# Antibody mutations against a Lactobacillales ferredoxin

An isoleucine in a cysteine-rich loop is the landmark of this site on a Lactobacillales ferredoxin, with acidic residues lying nearby. The binder is an antibody Fv, numbered sequentially along each chain. Every structure and every effect on binding here comes from computation rather than experiment.

Target: MPKFYTKVDQEKCIACGLCQIKAPQIYEYTEDGLAYNLIDQNTGQMPLPDALISEFKLAYTACPTNAILRKSEPFNASPSIITNN

Starting design: VH: QVQLVQSGAEVKKPGSSVKVSCKASGGTFSSKYVSWVRQAPGQGLEWMGWIVPKSGTANYAQKFQGRVIITADESSNTAYMELNSLKSEDTAVYYCAKVLPYRNSKGRLMASLAFEIWGQGTMVTVSS VL: DIVLTQTPLSLPVSLGDQASISCRSSQSLPELEGFNAVHWYLQKPGQSPKLLIYKVSNRLSGVPDRFSGSGSGTDFTLKISRVEAEDLGVYFCSQANEGLRYTFGAGTKLELK

In silico complex, binder last:
């Protein structure tokens, strides 16, 4: 099974609420409506449980500003990130 | 209260470009987006695109893709809409608009998809 | 893009009449918290549009309770229980349910007979 890691780029987030509707077990909001990955406090360091991959894909595709980031490896401070879908 | 103040009316020749500004006062654009909507004389409202000022992320209506550039300067709370290759049918009032916040069922301050605050409008006339 | 069809395009009334304006979408618009189907605006001559009702049925602060919105799926309605002179102008519905891409109805002009 491929591994998925996710975090929200909160500078792109417009507080529309769609990602939690689509993936309620992955995303939550700050007081100002900015989405974050609640599983790992938006670090992108923990792989998504396999059971949540379907709802993750729904949220990822629906985000109107592409604020939901996806990688097949943990996010970290060092590498250049080549833009992916 | 936040107000959106737009630049003044412009008269342009076909084939030229126009850049309209929209300055927020009494607030900021950050973490929200600004939309541009136009209205030809006697016609309805037509969405052109939006920008997220904090990130520079923009999205455009298909009709304007390739001709419109929407930008923002977060430090001056100003958004810009540039429309290139102007035609007579681009004669319209151009508005900027900002969405209404609301609190969701968990009390978080979210953005509705409704335009609460509109600029005063900028008339752009394209004539030969 | 989702097309919104407003009817009627012109609605002549007498003051005190009930008015009803329809907005029909080309696709079903689910009402979801945070991402709701239809919003309504009034534009008076020479003015910018003003928001009246957001997310189908929620009146903006200061909008009189004679305005009400309803609907689901493809059919949405704005009603004015007793038209007053300040209510005259052009009404627009709007939506952005698919990818935050906005579309507007063509407008309904509420005018005196």
């Amino acid at each position: 099974m491929p591994k998925f890691y996710t975090k929200v780029d909160q500078e792109k987030c417009i507080a529309c609420g769609l990602c939690q509707i689509k993936a309620p077990q992955i995303y939550e909001y700050t007081e100002d409506g900015l989405a974050y990955n609640l599983i790992d406090q938006n670090t992108g360091q923990m792989p998504l449980p396999d059971a949540l991959i379907s709802e993750f894909k729904l949220a990822y595709t629906a985000c109107p500003t592409n604020a939901i980031l996806r990688k097949s490896e943990p996010f970290n401070a060092s590498p250049s990130i080549i833009t992916n879908n | 209260q936040v107000q959106l103040v737009q630049s003044g009316a412009e008269v342009k020749k076909p084939g030229s470009s126009v850049k309209v500004s929209c300055k927020a006062s009494g607030g900021t654009f950050s973490s929200k987006y600004v939309s541009w909507v136009r209205q030809a004389p006697g016609q309805g409202l037509e969405w052109m695109g939006w920008i997220v000022p904090k990130s520079g992320t923009a999205n455009y209506a298909q009709k304007f893709q390739g001709r419109v550039i929407i930008t923002a300067d977060e430090s001056s709370n100003t958004a810009y809409m540039e429309l290139n290759s102007l035609k007579s049918e681009d004669t319209a009032v151009y508005y900027c608009a900002k969405v209404l916040p609301y609190r969701n069922s968990k009390g978080r301050l979210m953005a509705s998809l409704a335009f609460e605050i509109w600029g005063q409008g900028t008339m752009v006339t394209v004539s030969s | 893009d989702i097309v919104l069809t407003q009817t009627p395009l012109s609605l002549p009334v007498s003051l005190g009449d009930q008015a009803s304006i329809s907005c029909r979408s080309s696709q079903s618009l689910p009402e979801l918290e945070g991402f709701n189907a239809v919003h309504w605006y009034l534009q008076k001559p020479g003015q910018s549009p003003k928001l009246l009702i957001y997310k189908v049925s929620n009146r903006l602060s200061g909008v009189p309770d004679r305005f009400s919105g309803s609907g689901s799926g493809t059919d949405f309605t704005l009603k004015i229980s007793r038209v007053e002179a300040e209510d005259l102008g052009v009404y627009f519905c709007s939506q952005a349910n698919e990818g935050l891409r906005y579309t507007f109805g063509a407008g309904t002009k509420l005018e005196l007979k």

Residues labelled heavy or light belong to the antibody, and unlabelled numbered residues to the target. Each mutant is built on, and compared with, the current lead.

## Heavy p.Leu109Arg

Heavy p.Leu109Arg, in CDR-H3, is a better predicted binder and becomes the current lead. The leucine forms backbone hydrogen bonds with Glu31 and Gly33. Arginine keeps the Glu31 bond and packs against Asp32, while heavy Val52 loses Ile14. A positive side chain probably suits this acidic loop.

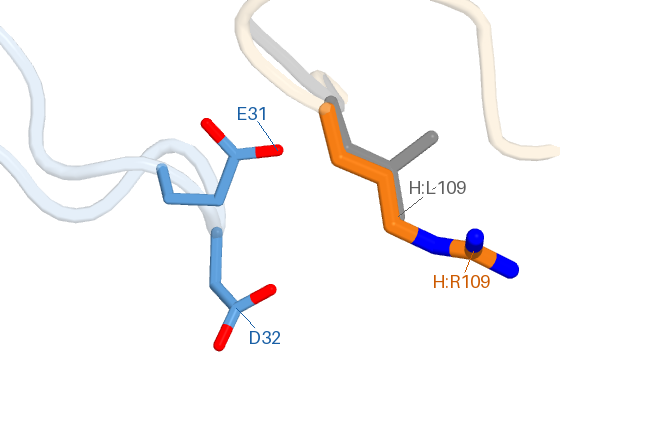
Heavy p.Leu109Arg beside Glu31 and Asp32, with the old side chain gray, the new one orange and target residues blue. Only one of the repeated predictions is pictured each time, with dashes for its possible hydrogen bonds; some don't hold up in repeat predictions, and the text doesn't count them.

## Light p.Leu32Tyr

Light p.Leu32Tyr leaves predicted affinity about level and is not kept. Both side chains reach from CDR-L1 to the helix residue Ile21, so the ring seems to add little here.

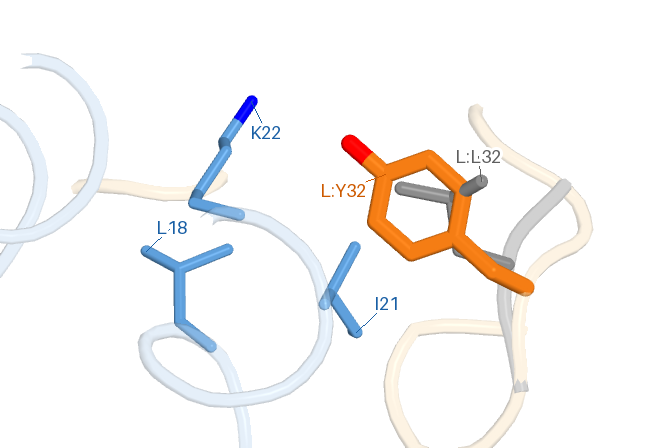
Light p.Leu32Tyr with Leu18, Ile21 and Lys22.

## Heavy p.Met110Arg

Heavy p.Met110Arg is predicted to diminish binding sharply and is dropped. The CDR-H3 methionine nestles against Ala15, Tyr29 and Gly33. Arginine retains Tyr29 but turns toward Gly17 and hydrogen-bonds to Gln20, and heavy Lys32 loses Ala15 and Asp32. The new polar bond apparently cannot repay the lost nonpolar packing.

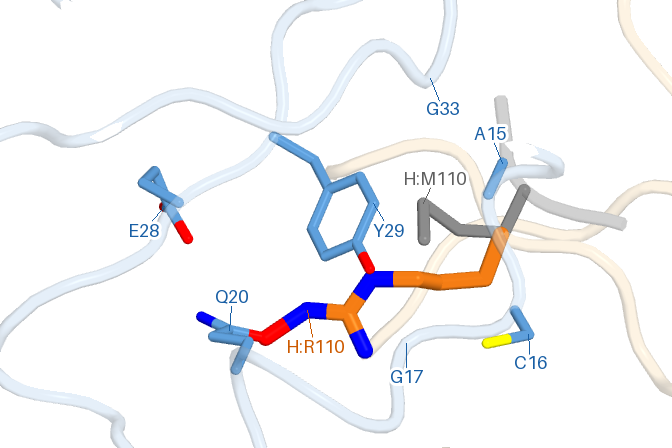
Heavy p.Met110Arg with Ala15, Gly17, Gln20, Tyr29 and Gly33.

## Heavy p.Arg103Asp + p.Lys106Glu + p.Ala111Ile + light p.Phe35Gln

Heavy p.Arg103Asp + p.Lys106Glu + p.Ala111Ile + light p.Phe35Gln is a far poorer predicted binder and is discarded. In the lead, heavy Arg103 grazes Glu31, heavy Lys106 salt-bridges Glu28, heavy Ala111 pairs backbones with Ala15, and light Phe35 rests on Leu18. The mutant cannot be placed reliably. Charge repulsion is plausible, but no single mutation can be blamed.

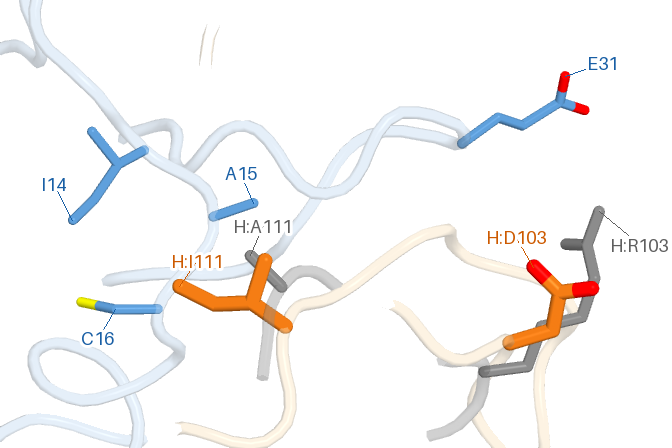
Heavy p.Ala111Ile and p.Arg103Asp with Ile14, Ala15, Cys16 and Glu31.

## Heavy p.Tyr33Leu

With heavy p.Tyr33Leu, the modelled interaction is essentially unchanged, and the lead stays. Leucine covers Ile14 from CDR-H1 as tyrosine does, and heavy Val52 regains Ile14. An aromatic ring appears optional.

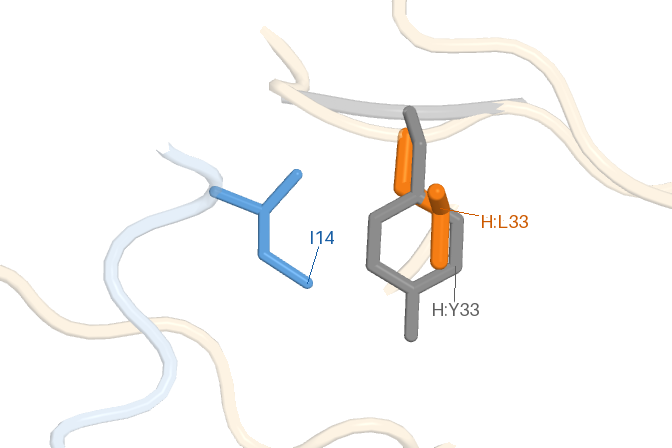
Heavy p.Tyr33Leu next to Ile14.

## Heavy p.Tyr33Lys + p.Ser55Thr + p.Arg108Leu + light p.Gly99Ile

Heavy p.Tyr33Lys + p.Ser55Thr + p.Arg108Leu + light p.Gly99Ile has much lower predicted affinity and is set aside. Beforehand, heavy Tyr33 covers Ile14, heavy Ser55 meets Glu11 and Lys12, heavy Arg108 hydrogen-bonds to the Tyr29 backbone, and light Gly99 skims Pro64. No trustworthy arrangement emerges afterward. Placing a charge by Ile14 or removing a hydrogen-bond donor could each contribute.

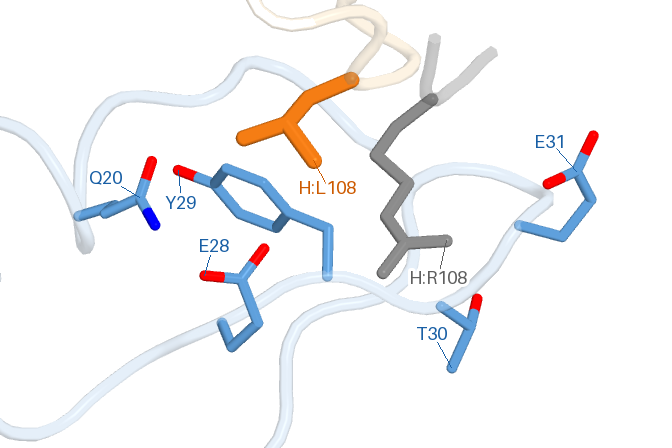
Heavy p.Arg108Leu laid onto the earlier pose, with Glu28, Tyr29, Thr30 and Glu31.

## Heavy p.Asn104Phe

Heavy p.Asn104Phe makes the modelled interaction much weaker and is rejected. The CDR-H3 asparagine only brushes Tyr29, and phenylalanine finds no lasting partner. The antibody shifts, gaining packing on Ile14 and Glu31 but losing contacts with Asp32, Thr65 and Glu11. Asparagine may help shape its own loop.

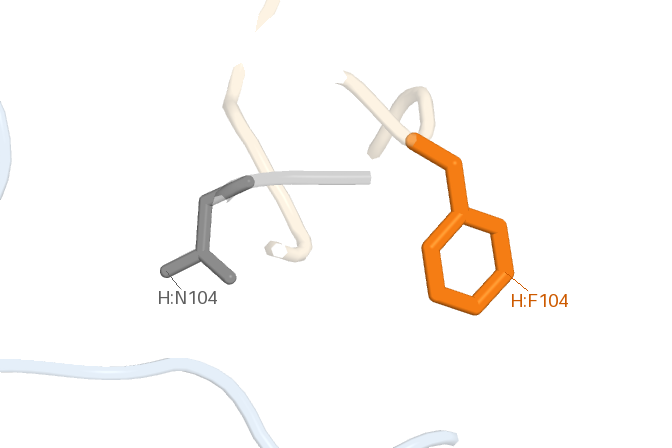
Heavy p.Asn104Phe, with the old binder laid onto the new pose and no target residue close enough to draw.

## Light p.Leu100Gly

Predicted affinity is far lower with light p.Leu100Gly, so leucine stays. From CDR-L3 it spans Ile14 and Pro64, whereas glycine scarcely reaches Pro64. Heavy Lys32 also loses its bond to the Asp32 backbone. Removing the side chain likely leaves a nonpolar patch uncovered.

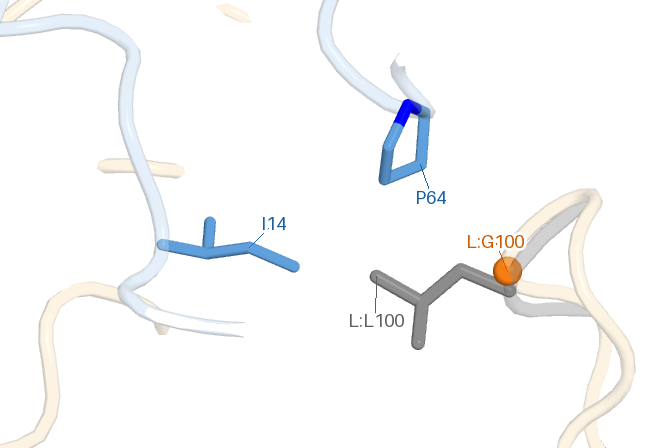
Light p.Leu100Gly with Ile14 and Pro64.

## Heavy p.Ser31Asp

Heavy p.Ser31Asp has no clear effect on predicted binding and is not adopted. The CDR-H1 serine lies at the fringe of Cys13, and aspartate makes no persistent contact, which may explain why its charge is tolerated.

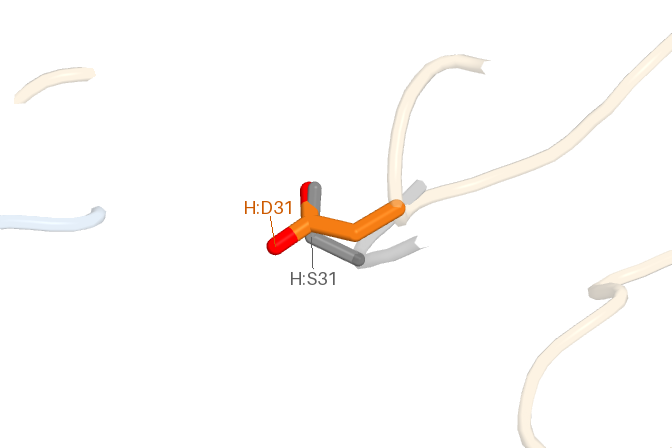
Heavy p.Ser31Asp, with no target residue close enough to draw.

## Heavy p.Val99Pro + p.Ala111Asn + light p.Leu32Tyr + p.Gly34Arg

Heavy p.Val99Pro + p.Ala111Asn + light p.Leu32Tyr + p.Gly34Arg is predicted to boost binding, and all four mutations enter the current lead. Heavy Asn111 preserves alanine's backbone pairing with Ala15 and adds a hydrogen bond to the Ile14 backbone. Light Tyr32 keeps Ile21 and now hydrogen-bonds to Lys22. Heavy position 99 has no stable target contact either way, and light Arg34 gives up glycine's faint touch on Cys16. The added bonds may help, but the tyrosine alone was neutral and the credit cannot be divided.

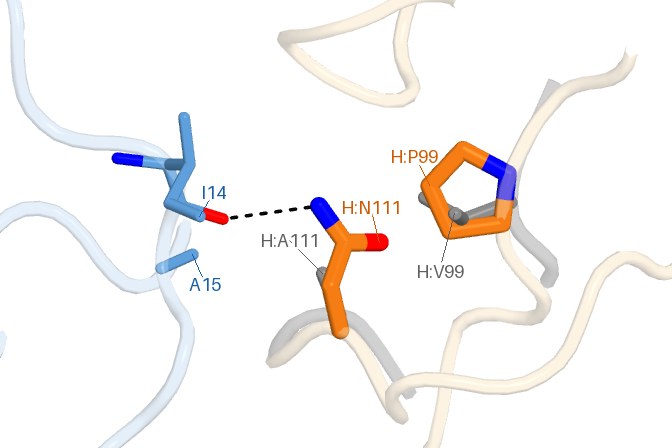
Heavy p.Ala111Asn and p.Val99Pro with Ile14 and Ala15.

## Light p.Pro30Val

With light p.Pro30Val, predicted affinity is higher, making this mutant the current lead. Neither residue holds a contact with the target. However, neighbouring light Glu31 gains a salt bridge to Lys22, while light Tyr32 leaves Ile21. Removing proline's backbone constraint may let CDR-L1 settle into this charge pair.

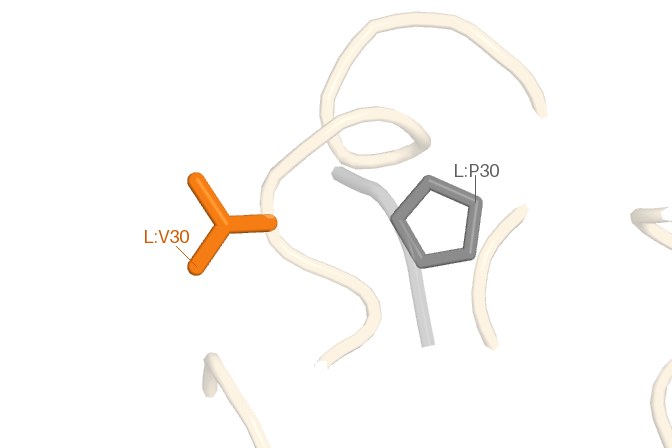
Light p.Pro30Val, with no target residue close enough to draw.

## Light p.Phe35Gly

Light p.Phe35Gly is a poorer predicted binder and is not retained. The CDR-L1 ring covers Cys16, Leu18 and Ile21, while glycine hardly reaches Ile21. CDR-H2 picks up packing on Pro64, Ile14 and Thr65 but loses contacts with Lys12 and the Glu11 backbone. This rearrangement seems insufficient to replace the ring.

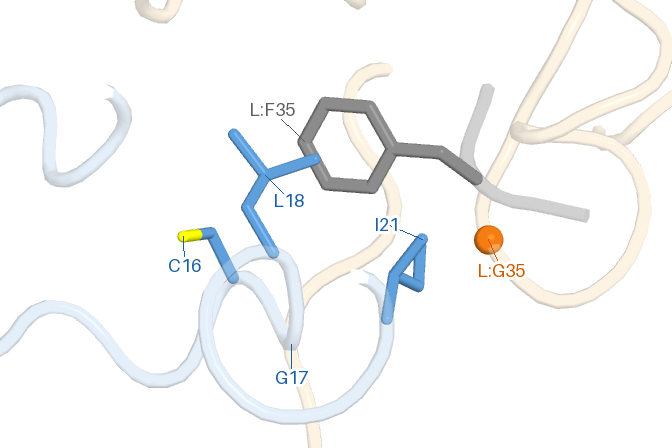
Light p.Phe35Gly with Cys16, Leu18 and Ile21.

## Heavy p.Tyr33Phe

Predicted binding holds steady with heavy p.Tyr33Phe, and the lead is unchanged. Phenylalanine still lies against Ile14. Together with the leucine mutant, this suggests that nonpolar bulk suffices and the hydroxyl is dispensable.

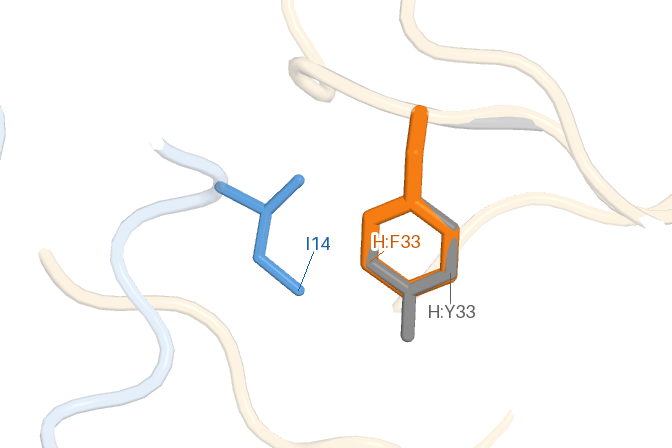
Heavy p.Tyr33Phe next to Ile14.

## Heavy p.Lys32Leu + p.Tyr33Ile + p.Arg108Tyr + p.Arg109Lys

For heavy p.Lys32Leu + p.Tyr33Ile + p.Arg108Tyr + p.Arg109Lys, the modelled interaction gets far weaker, and none is kept. Heavy Lys32 packs on Ile14, Ala15 and Leu34 and bonds to the Asp32 backbone, all of which leucine forfeits. Heavy Ile33 still meets Ile14. Heavy Tyr108 touches Tyr29 and Glu31 but lacks arginine's bond to the Tyr29 backbone. Heavy Lys109 keeps the backbone bonds to Glu31 and Gly33, but not the Asp32 salt bridge that arginine makes in this lead. These losses probably add up, in unknown shares.

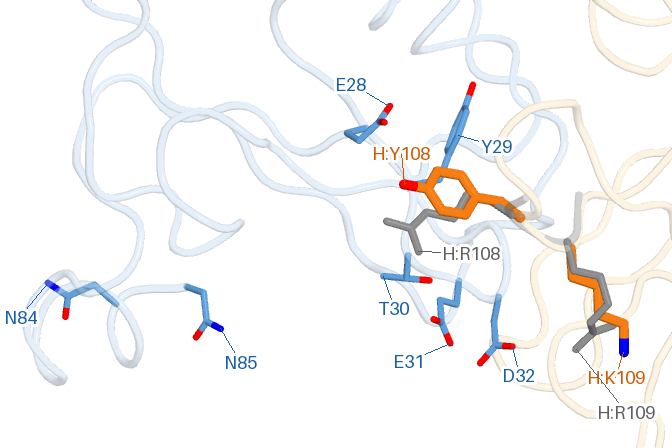
Heavy p.Arg108Tyr and p.Arg109Lys with Tyr29, Thr30, Glu31 and Asp32.

## Heavy p.Arg108Gln

Heavy p.Arg108Gln is a comparable predicted binder and does not replace the lead. Glutamine keeps both the packing on Tyr29 and the bond to its backbone, trading contact with Thr30 for a hydrogen bond to Glu28. Donating a hydrogen bond to this strand seems to matter more than carrying a charge.

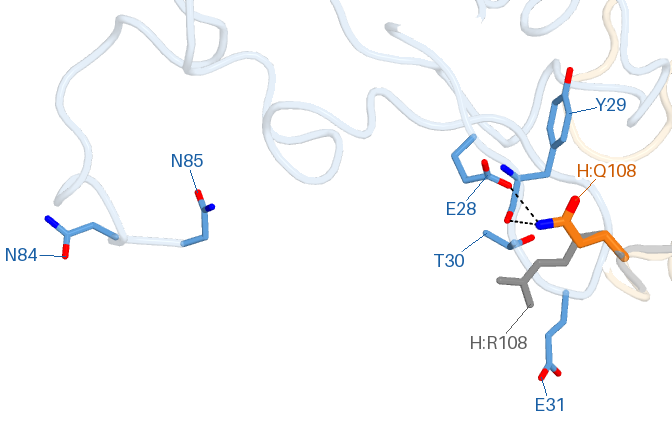
Heavy p.Arg108Gln with Glu28, Tyr29 and Thr30.

## Heavy p.Val52Pro

Heavy p.Val52Pro is predicted to diminish binding greatly and is discarded. Valine leans on Lys12, whereas proline has no consistent contact. Heavy Trp50 gains Ile14, but heavy Lys54 and Ser55 both lose Glu11. Proline may distort CDR-H2 and pull these neighbours away.

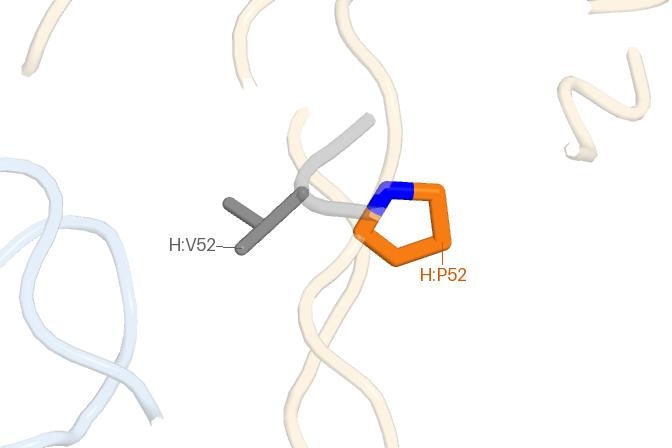
Heavy p.Val52Pro, with the old binder laid onto the new pose and no target residue close enough to draw.

## The final design and the target's preferences

The best design carries heavy p.Val99Pro + p.Leu109Arg + p.Ala111Asn + light p.Pro30Val + p.Leu32Tyr + p.Gly34Arg. Its predicted affinity is far higher than at the start, and its interface is modelled with confidence.

Final design: VH: QVQLVQSGAEVKKPGSSVKVSCKASGGTFSSKYVSWVRQAPGQGLEWMGWIVPKSGTANYAQKFQGRVIITADESSNTAYMELNSLKSEDTAVYYCAKPLPYRNSKGRRMNSLAFEIWGQGTMVTVSS VL: DIVLTQTPLSLPVSLGDQASISCRSSQSLVEYERFNAVHWYLQKPGQSPKLLIYKVSNRLSGVPDRFSGSGSGTDFTLKISRVEAEDLGVYFCSQANEGLRYTFGAGTKLELK

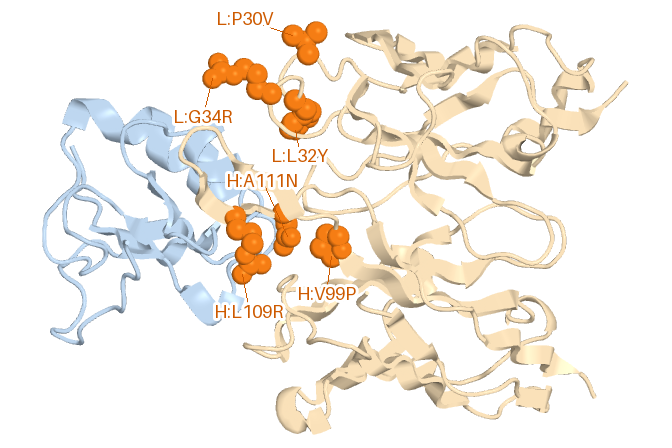
The whole final complex, with the target pale blue, the binder pale orange and side chains that differ from the start as orange spheres.

The predictions favor nonpolar cover for the cysteine-rich loop and its surroundings: heavy Met110 against Ala15 and Tyr29, light Leu100 across Ile14 and Pro64, and light Phe35 over Cys16, Leu18 and Ile21. At heavy position 33, tyrosine, phenylalanine and leucine serve about equally.

Around that core, they favor arginine at heavy 109 beside Asp32, a donor such as arginine or glutamine at heavy 108 for the Tyr29 backbone, and valine at light 30, which accompanies the pairing of light Glu31 with Lys22. Heavy Lys32, Lys106 and Asn111 also make polar contacts, though none was tested alone.

The models argue against arginine at heavy 110, glycine at light 35 or 100, proline at heavy 52 and phenylalanine at heavy 104. Acidic replacements in CDR-H3 are also suspect, although that evidence comes only from a combined mutant.